# Tuning a minibinder against a GIY-YIG nuclease family protein

Our starting point was a helical minibinder of 84 residues, set against the strands and loops of a GIY-YIG nuclease family protein from Bacteroidales. It met the target with its second, third and fourth helices and a trailing loop. Every structure and binding effect here was computed, and none was measured.

Target sequence: MKVYSLIFKGYWRDENRSGIPSVSGIYLVYRCKYNPDSDTVSLIEILYIGQAQNLNERHINHERRSDFLRQCKAGETLCYSVAEVNSPDLNVVENALIFAQKPPLNDKYKDGFNYDASEFHLEGRCNLMKHTDFTIK

Starting binder: MKLTDEIKKELIYLKDRFAEAAKNKDLADAKYYLYLLDDLFDKLKEEAEDEEEKQKVIKFQMKLYKPIKDELNKYPDRPPKPKQ

Here is the predicted structure of the unmutated complex.
Amino acid sequence: MKVYSLIFKGYWRDENRSGIPSVSGIYLVYRCKYNPDSDTVSLIEILYIGQAQNLNERHINHERRSDFLRQCKAGETLCYSVAEVNSPDLNVVENALIFAQKPPLNDKYKDGFNYDASEFHLEGRCNLMKHTDFTIK
Amino acid sequence: MKLTDEIKKELIYLKDRFAEAAKNKDLADAKYYLYLLDDLFDKLKEEAEDEEEKQKVIKFQMKLYKPIKDELNKYPDRPPKPKQ
């Protein structure tokens, strides 16, 4: 059984998205509130999970960004976390995380896992993920 | 660079300095040591000779980050890195 270990880096507020690394991987899109006095974010909800061959390029010109922003309430913004994942593994990891988390703006992969049984371990900046250590299918 | 016992000791030192700074609510030091810790792990993964070595680094990072996960999640804002 394959084991996938993901280290999430973040959180980049939307205005700082150019700092996201230029690697292949998985990303989490959050609604958050920025707390300037403490220089922290309060994470509210994971809106979307996705993949990219280049995480930096994806976030600079994300086609869904306006959809994400429409979910934000007054005083909220988007922030991101990412985990590097080798290109051949992108589809299996994306499917697993979307199936486990079922974010409101994802359409595909919520109903099943289409790959061999696999084990996942998530660590780092991935607060609000419902499952961080799990086996699927 | 390889994940030697000497480098593991340095990583543990940085993790402990971060945890101490976070406990003392020393925001500047906590952010500084967390940056150094993240950066050293990034360098180890970038310089890994093969996937086996990279996975050893990832497993060690997971081990070190698990007990400090709540604290490291308080420091979310990552500005853009300068071009190199």

On helix 2, the binder's K31, D38 and D42 formed salt bridges with the target's D39, R125 and K9, respectively. Helix 3 laid I58, Q61 and M62 across the strands around target I7. From helix 4, L72 rested on target G124 and R125, while N73 hydrogen-bonded to target Y11.

We'll compare each variant with its parent, meaning the best design up to that point.

## 1. Positions 51 and 72

Changing E to Q at position 51 and L to Y at position 72 was predicted to be very harmful. In the parent, E51 hydrogen-bonded to target N86 and L72 lay against target G124 and R125. The variant could not be placed reliably. Lost charge or added bulk might have been responsible, and neither change was kept.

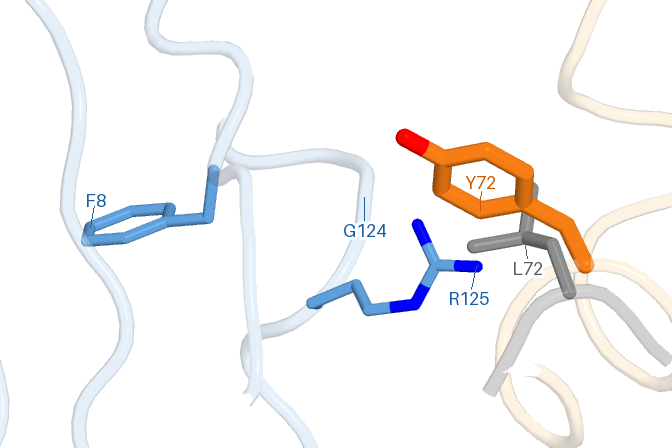
L to Y at binder position 72, with the old side chain gray, the new one orange, and target F8, G124 and R125 blue. In every panel, a dashed line is a polar contact in that particular model; the text follows the consensus of the predictions, so the two can differ.

## 2. Position 66

With K to N at position 66, the design ranked far worse. This helix 3 lysine had only grazed target E123 and D133. Asparagine settled against E123, which also gained a salt bridge from binder K69, but packing on target G124, Y11 and N16 was lost elsewhere. Those losses may have outweighed the local gains.

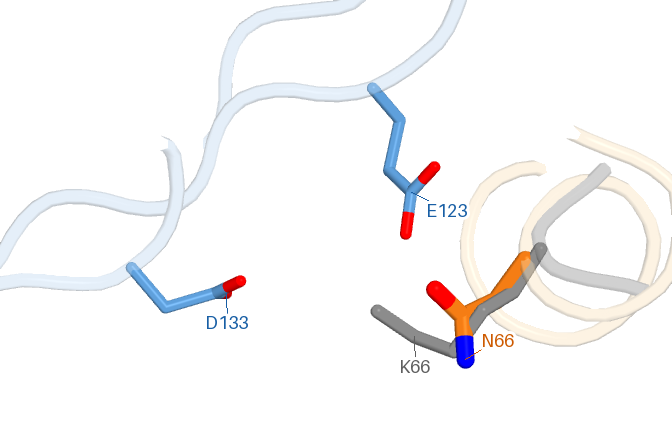
K to N at binder position 66, beside target E123 and D133.

## 3. Position 69

Predicted affinity was much lower after a change of K to V at position 69. The lysine, on helix 4, made only glancing contact around target E123, yet without it no dependable pose emerged. Perhaps its long, positive side chain suited that acidic neighbor. Valine is also a poorer helix former.

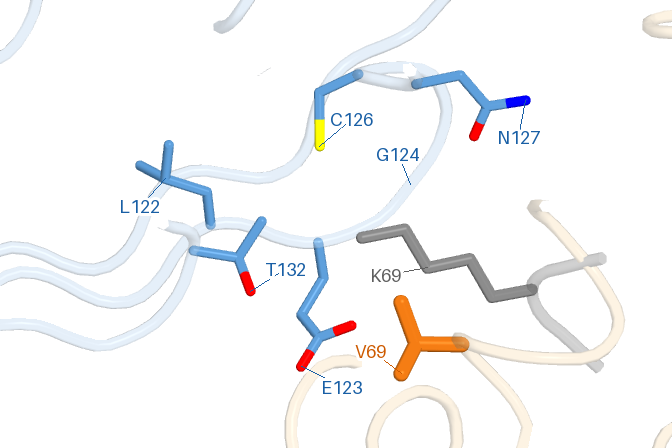
K to V at binder position 69, near target E123, C126 and T132.

## 4. Positions 66 and 69

Combining K to E at position 66 with K to V at position 69 ranked far worse. Both lysines had been near target E123, and the variant's placement was uncertain. Glutamate might have been repelled there, but the valine alone had already been enough for a large setback.

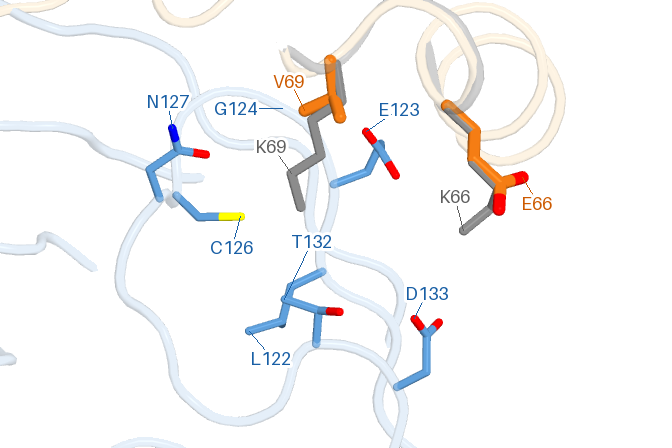
K to E at 66 and K to V at 69, overlaid on the parent's pose near target E123, T132 and D133.

## 5. Positions 31 and 62

A variant with K to E at position 31 and M to Q at position 62 was predicted to bind much more weakly. K31 had paired with target D39, while M62 nestled among target S5, I7 and H121 through E123. No convincing complex formed. Charge repulsion and the loss of a nonpolar anchor were both plausible causes.

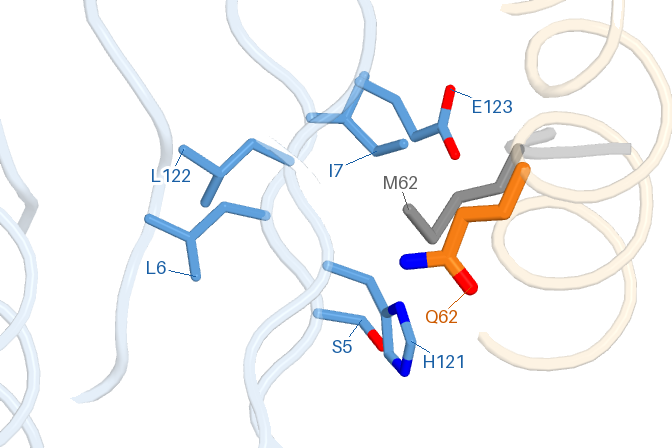
M to Q at binder position 62, among target S5, I7, H121, L122 and E123.

## 6. Positions 34 and 72

For L to V at position 34 with L to A at position 72, the predicted effect was strongly negative. Both leucines had leaned on target R125, from helices 2 and 4. Shorter side chains may have left the arginine poorly covered, though there was no trustworthy pose to inspect.

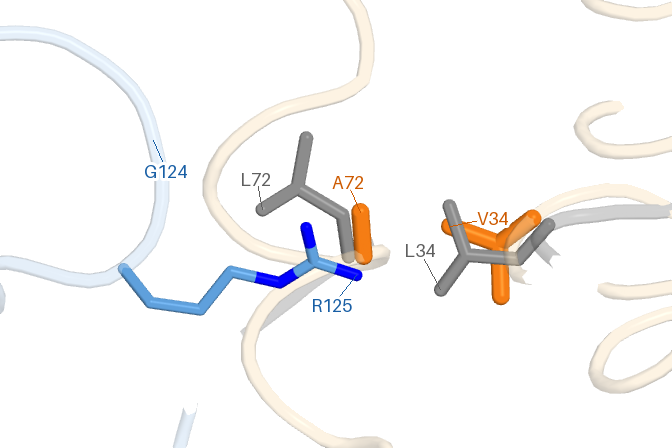
L to V at 34 and L to A at 72, overlaid on the parent's pose beside target G124 and R125.

## 7. Positions 38 and 54

Next came D to E at position 38 and K to F at position 54, which ranked worse. The longer acid kept the salt bridge to target R125. Phenylalanine touched target E84 but could not replace the lysine's salt bridge to it. That loss was a likely cause, although packing on target G124 and N16 also slipped.

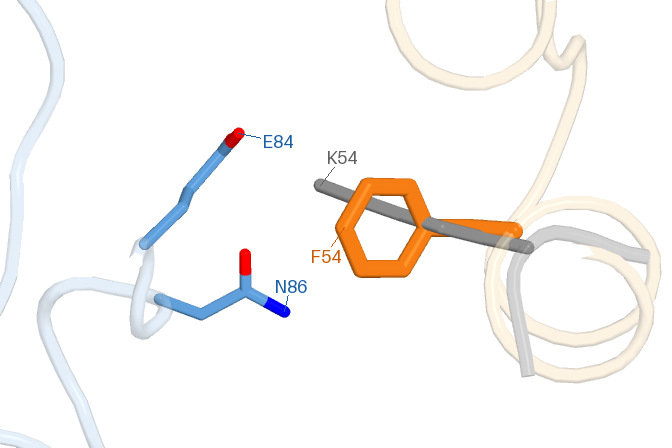
K to F at binder position 54, with target E84 and N86.

## 8. Position 59

Changing K to L at position 59 was predicted to be helpful, and this variant became the parent. The helix 3 lysine had no consistent target contact, and leucine merely brushed target S5. Farther off, binder D77 and P80 gained packing on target W12 and G19, while binder L34 and R78 lost theirs on target R125 and W12. These contacts did not clearly explain the gain.

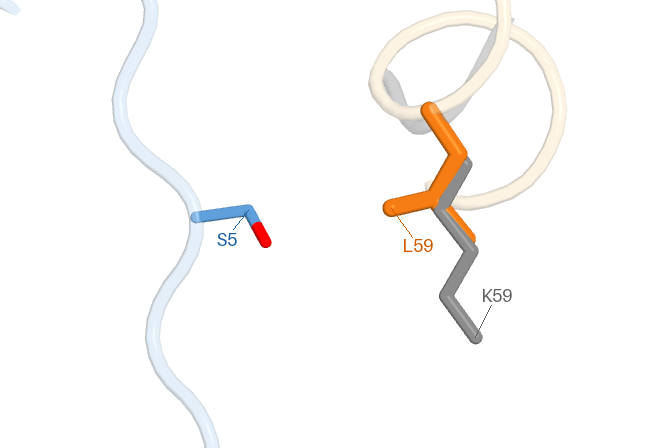
K to L at binder position 59, near target S5.

## 9. Positions 62 and 73

Together, M to A at position 62 and N to K at position 73 ranked far worse, leaving no reliable pose. Alanine was probably too small to fill methionine's place on the target's strands. Lysine, for its part, was unlikely to reproduce asparagine's hydrogen bonds to target Y11 and the G124 backbone. Either might have sufficed.

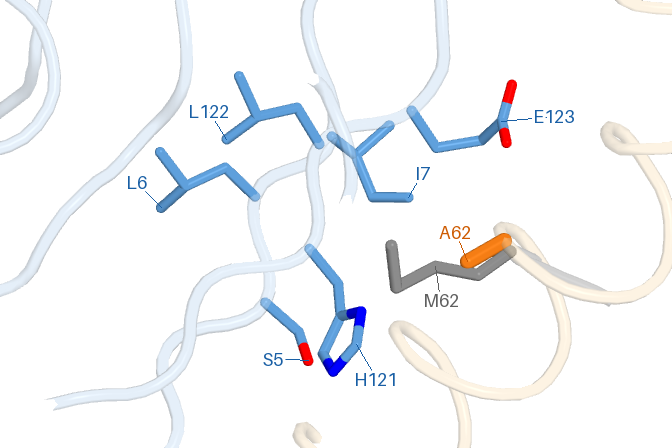
M to A at binder position 62, overlaid on the parent's pose among target S5, I7 and H121 through E123.

## 10. Positions 27 and 76

With L to F at position 27 and P to R at position 76, predicted affinity was far lower. Binder L27 had rested on target S38, and the loop's P76 on neighboring target D39 and T40. The variant's position was unresolved. Larger side chains may have crowded this patch, or losing proline may have loosened the loop.

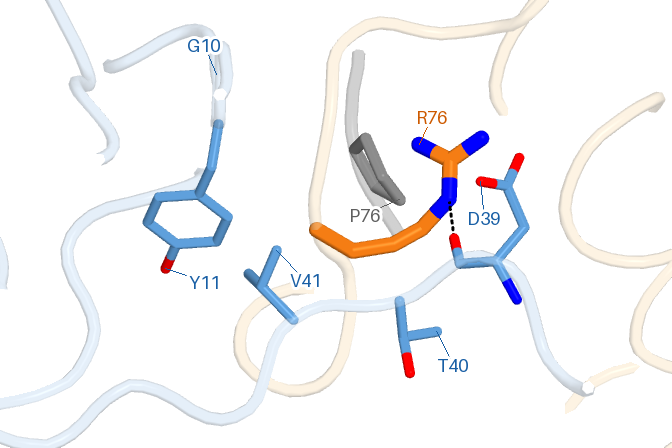
P to R at binder position 76, near target Y11, D39, T40 and V41.

## 11. Positions 69 and 79

The variant carrying K to R at position 69 and P to I at position 79 was predicted to bind more tightly, and both changes were kept. Where lysine had hardly engaged, arginine made a salt bridge with target E123 and packed against it and T132. Isoleucine skimmed target G10, Y11 and T40, where proline had made no lasting contact.

The binder also shifted, gaining contacts with target R125, S42 and Y11 while giving up some with S38, I7 and G124. Arginine's reach offered an appealing explanation, but we cannot separate it from the loop change.

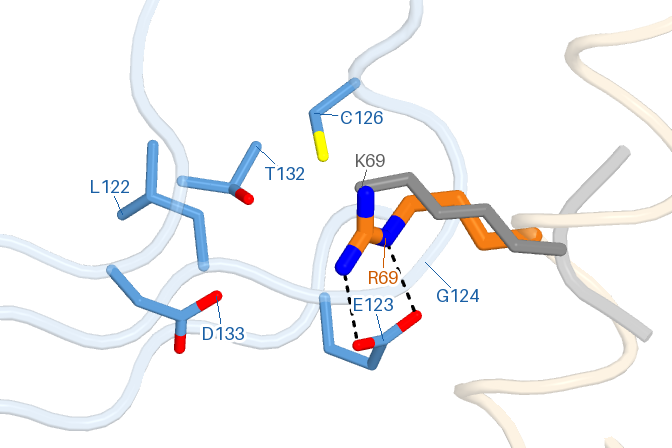
K to R at binder position 69, with target E123, T132 and their neighbors.

## 12. Positions 27 and 81

The predicted effect of L to T at position 27 and K to L at position 81 was negative. Residue 27 stayed in faint contact with target S38. In the binder's tail, K81 had packed against target G10 and W12 and shared a backbone hydrogen bond with Y11, whereas leucine held nothing steadily. The pose moved, and release of the tail may have been the cost.

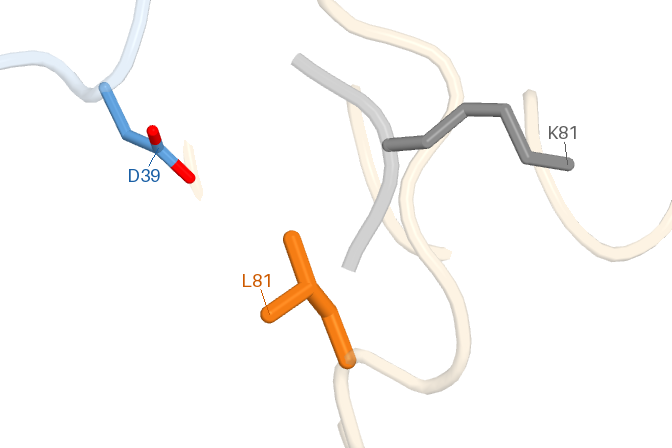
K to L at binder position 81, with target D39 drawn and the parent overlaid on the new pose.

## 13. Positions 34 and 83

Changing L to F at position 34 and K to L at position 83 was predicted to be harmful. Phenylalanine kept the packing on target R125. Leucine lay against target E15 and N16, where lysine had only grazed N16, and binder Q84 added a backbone hydrogen bond there. Notice that extra contacts came with a worse ranking, which they did not explain.

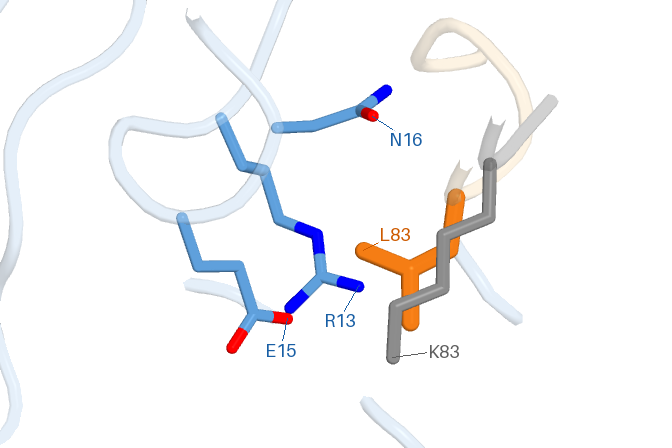
K to L at binder position 83, beside target R13, E15 and N16.

## 14. Positions 65 and 69

Pairing Y to R at position 65 with R to V at position 69 ranked far worse. Both parent residues had pressed on target E123, with R69 supplying a salt bridge, and the variant had no credible pose. An arginine one helical turn away evidently did not rescue a design with valine at 69.

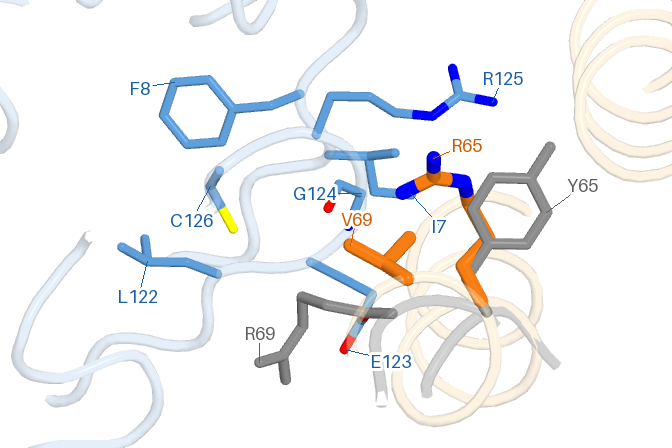
Y to R at 65 and R to V at 69, overlaid on the parent's pose near target I7, E123 and R125.

## 15. Positions 31 and 77

After K to R at position 31 and D to V at position 77, predicted affinity was higher, and both changes went forward. Arginine preserved the salt bridge to target D39 and added a hydrogen bond to its backbone. D77 had hydrogen-bonded to target N35 and S42. Valine instead lay on target G10, Y11 and W12, pairing backbone to backbone with Y11.

As the pose shifted, binder L27 and L72 regained packing, while R69 and R78 lost some contacts. A nonpolar side chain plausibly suited the target's aromatic loop, but either change could have driven the gain.

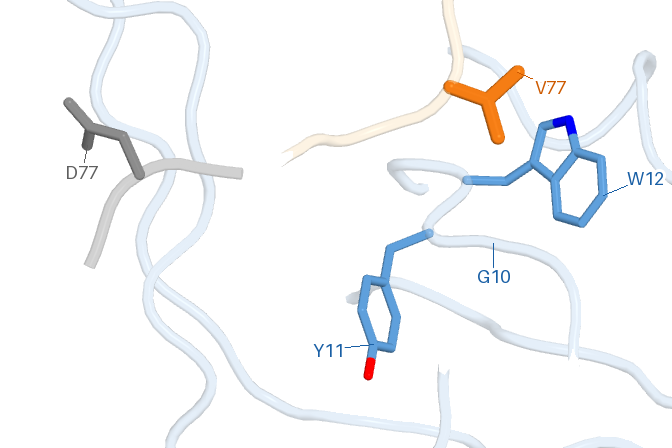
D to V at binder position 77, with target G10, Y11 and W12 and the parent overlaid on the new pose.

## 16. Position 72

On its own, L to G at position 72 was predicted to be very harmful. It removed the side chain covering target G124 and R125, and the binder could no longer be placed with confidence. This fitted the earlier tyrosine and alanine variants in suggesting a preference for leucine, though glycine may also have destabilized helix 4.

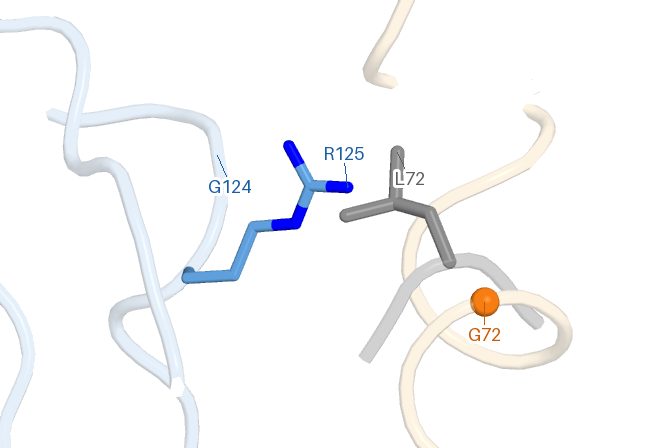
L to G at binder position 72, overlaid on the parent's pose beside target G124 and R125.

## 17. Position 51

With E to N at position 51, the design was predicted to bind much more weakly. In this parent, E51 only just reached target N86, so the contacts did not explain why a reliable pose vanished. Both replacements tried here removed a negative charge, which might have mattered.

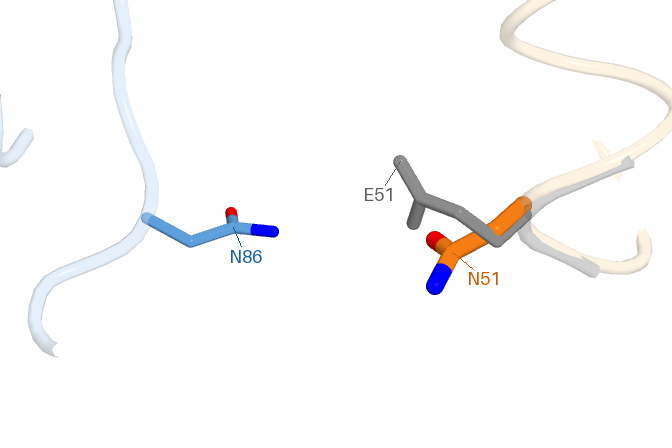
E to N at binder position 51, overlaid on the parent's pose near target N86.

## 18. Position 54

A change of K to N at position 54 ranked far worse. The salt bridge to target E84 disappeared, and the short, neutral asparagine found no steady partner. Even binder R31 lost its bridge to target D39. Taken with the phenylalanine variant, this suggested that a long, positive side chain helped seat the binder.

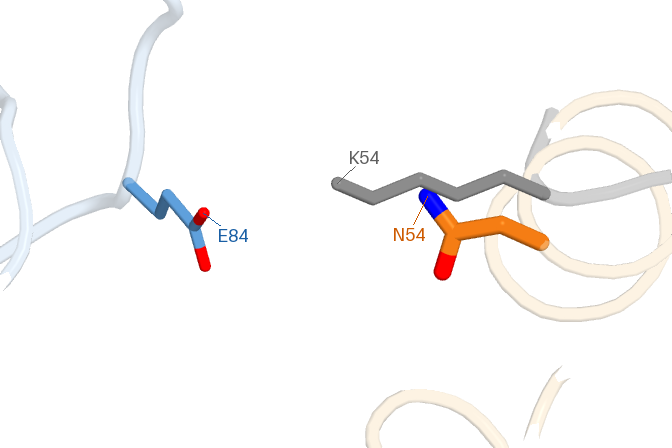
K to N at binder position 54, with target E84.

## 19. Positions 55 and 73

For Q to H at position 55 and N to M at position 73, the predicted effect was strongly negative, and the parent stood. Q55 had scarcely met target S5, but N73 had hydrogen-bonded to target Y11 and the backbones of G124 and N127. Methionine lacks that amide, making it the likelier cause, though the changes came together and gave no clear pose.

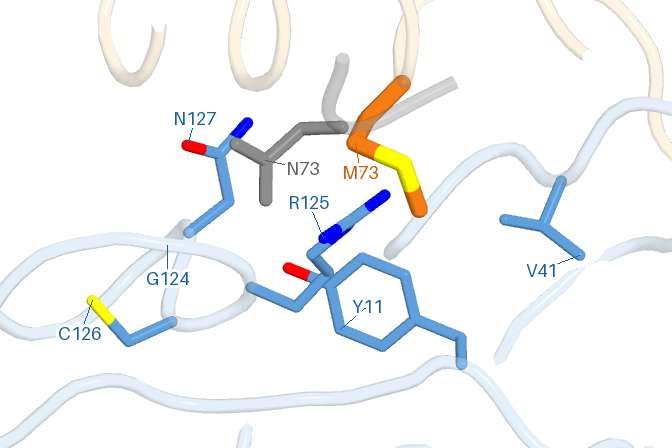
N to M at binder position 73, among target Y11, G124 and N127.

## The resulting design and what the target favored

The best design was variant 15, which ranked far better than the start and had a confidently predicted interface. It carried K to R at positions 31 and 69, K to L at position 59, D to V at position 77 and P to I at position 79.

Final binder: MKLTDEIKKELIYLKDRFAEAAKNKDLADARYYLYLLDDLFDKLKEEAEDEEEKQKVILFQMKLYKPIRDELNKYPVRIPKPKQ

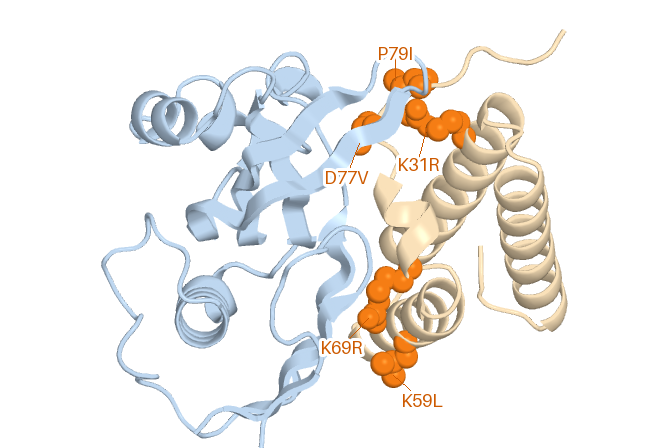
The whole final complex, with the target pale blue, the binder pale orange and the side chains that differ from the start as orange spheres.

So what should we take away? The predictions favored long, positive side chains at binder positions 31, 54 and 69, facing target D39, E84 and E123. Acids at binder positions 38 and 42 complemented target R125 and K9, although the need for those charges was never tested.

For packing, they favored methionine at 62 on the target's strands, flanked by binder I58, Q61 and Y65, and leucine at 72 against target G124 and R125. Next door, asparagine at 73 supplied hydrogen bonds. In the binder's loop, P76 covered target D39 through V41, and V77 covered target G10 through W12. Leucine at 59 helped for reasons that remained unclear.

The predictions argued against asparagine at 51, 54 or 66, valine at 69 and glycine at 72, each tested alone. Paired changes also cautioned against reversing the charge at 31 or replacing binder M62, N73 or P76. Even residues that only skimmed this target were not safe to treat as free to change.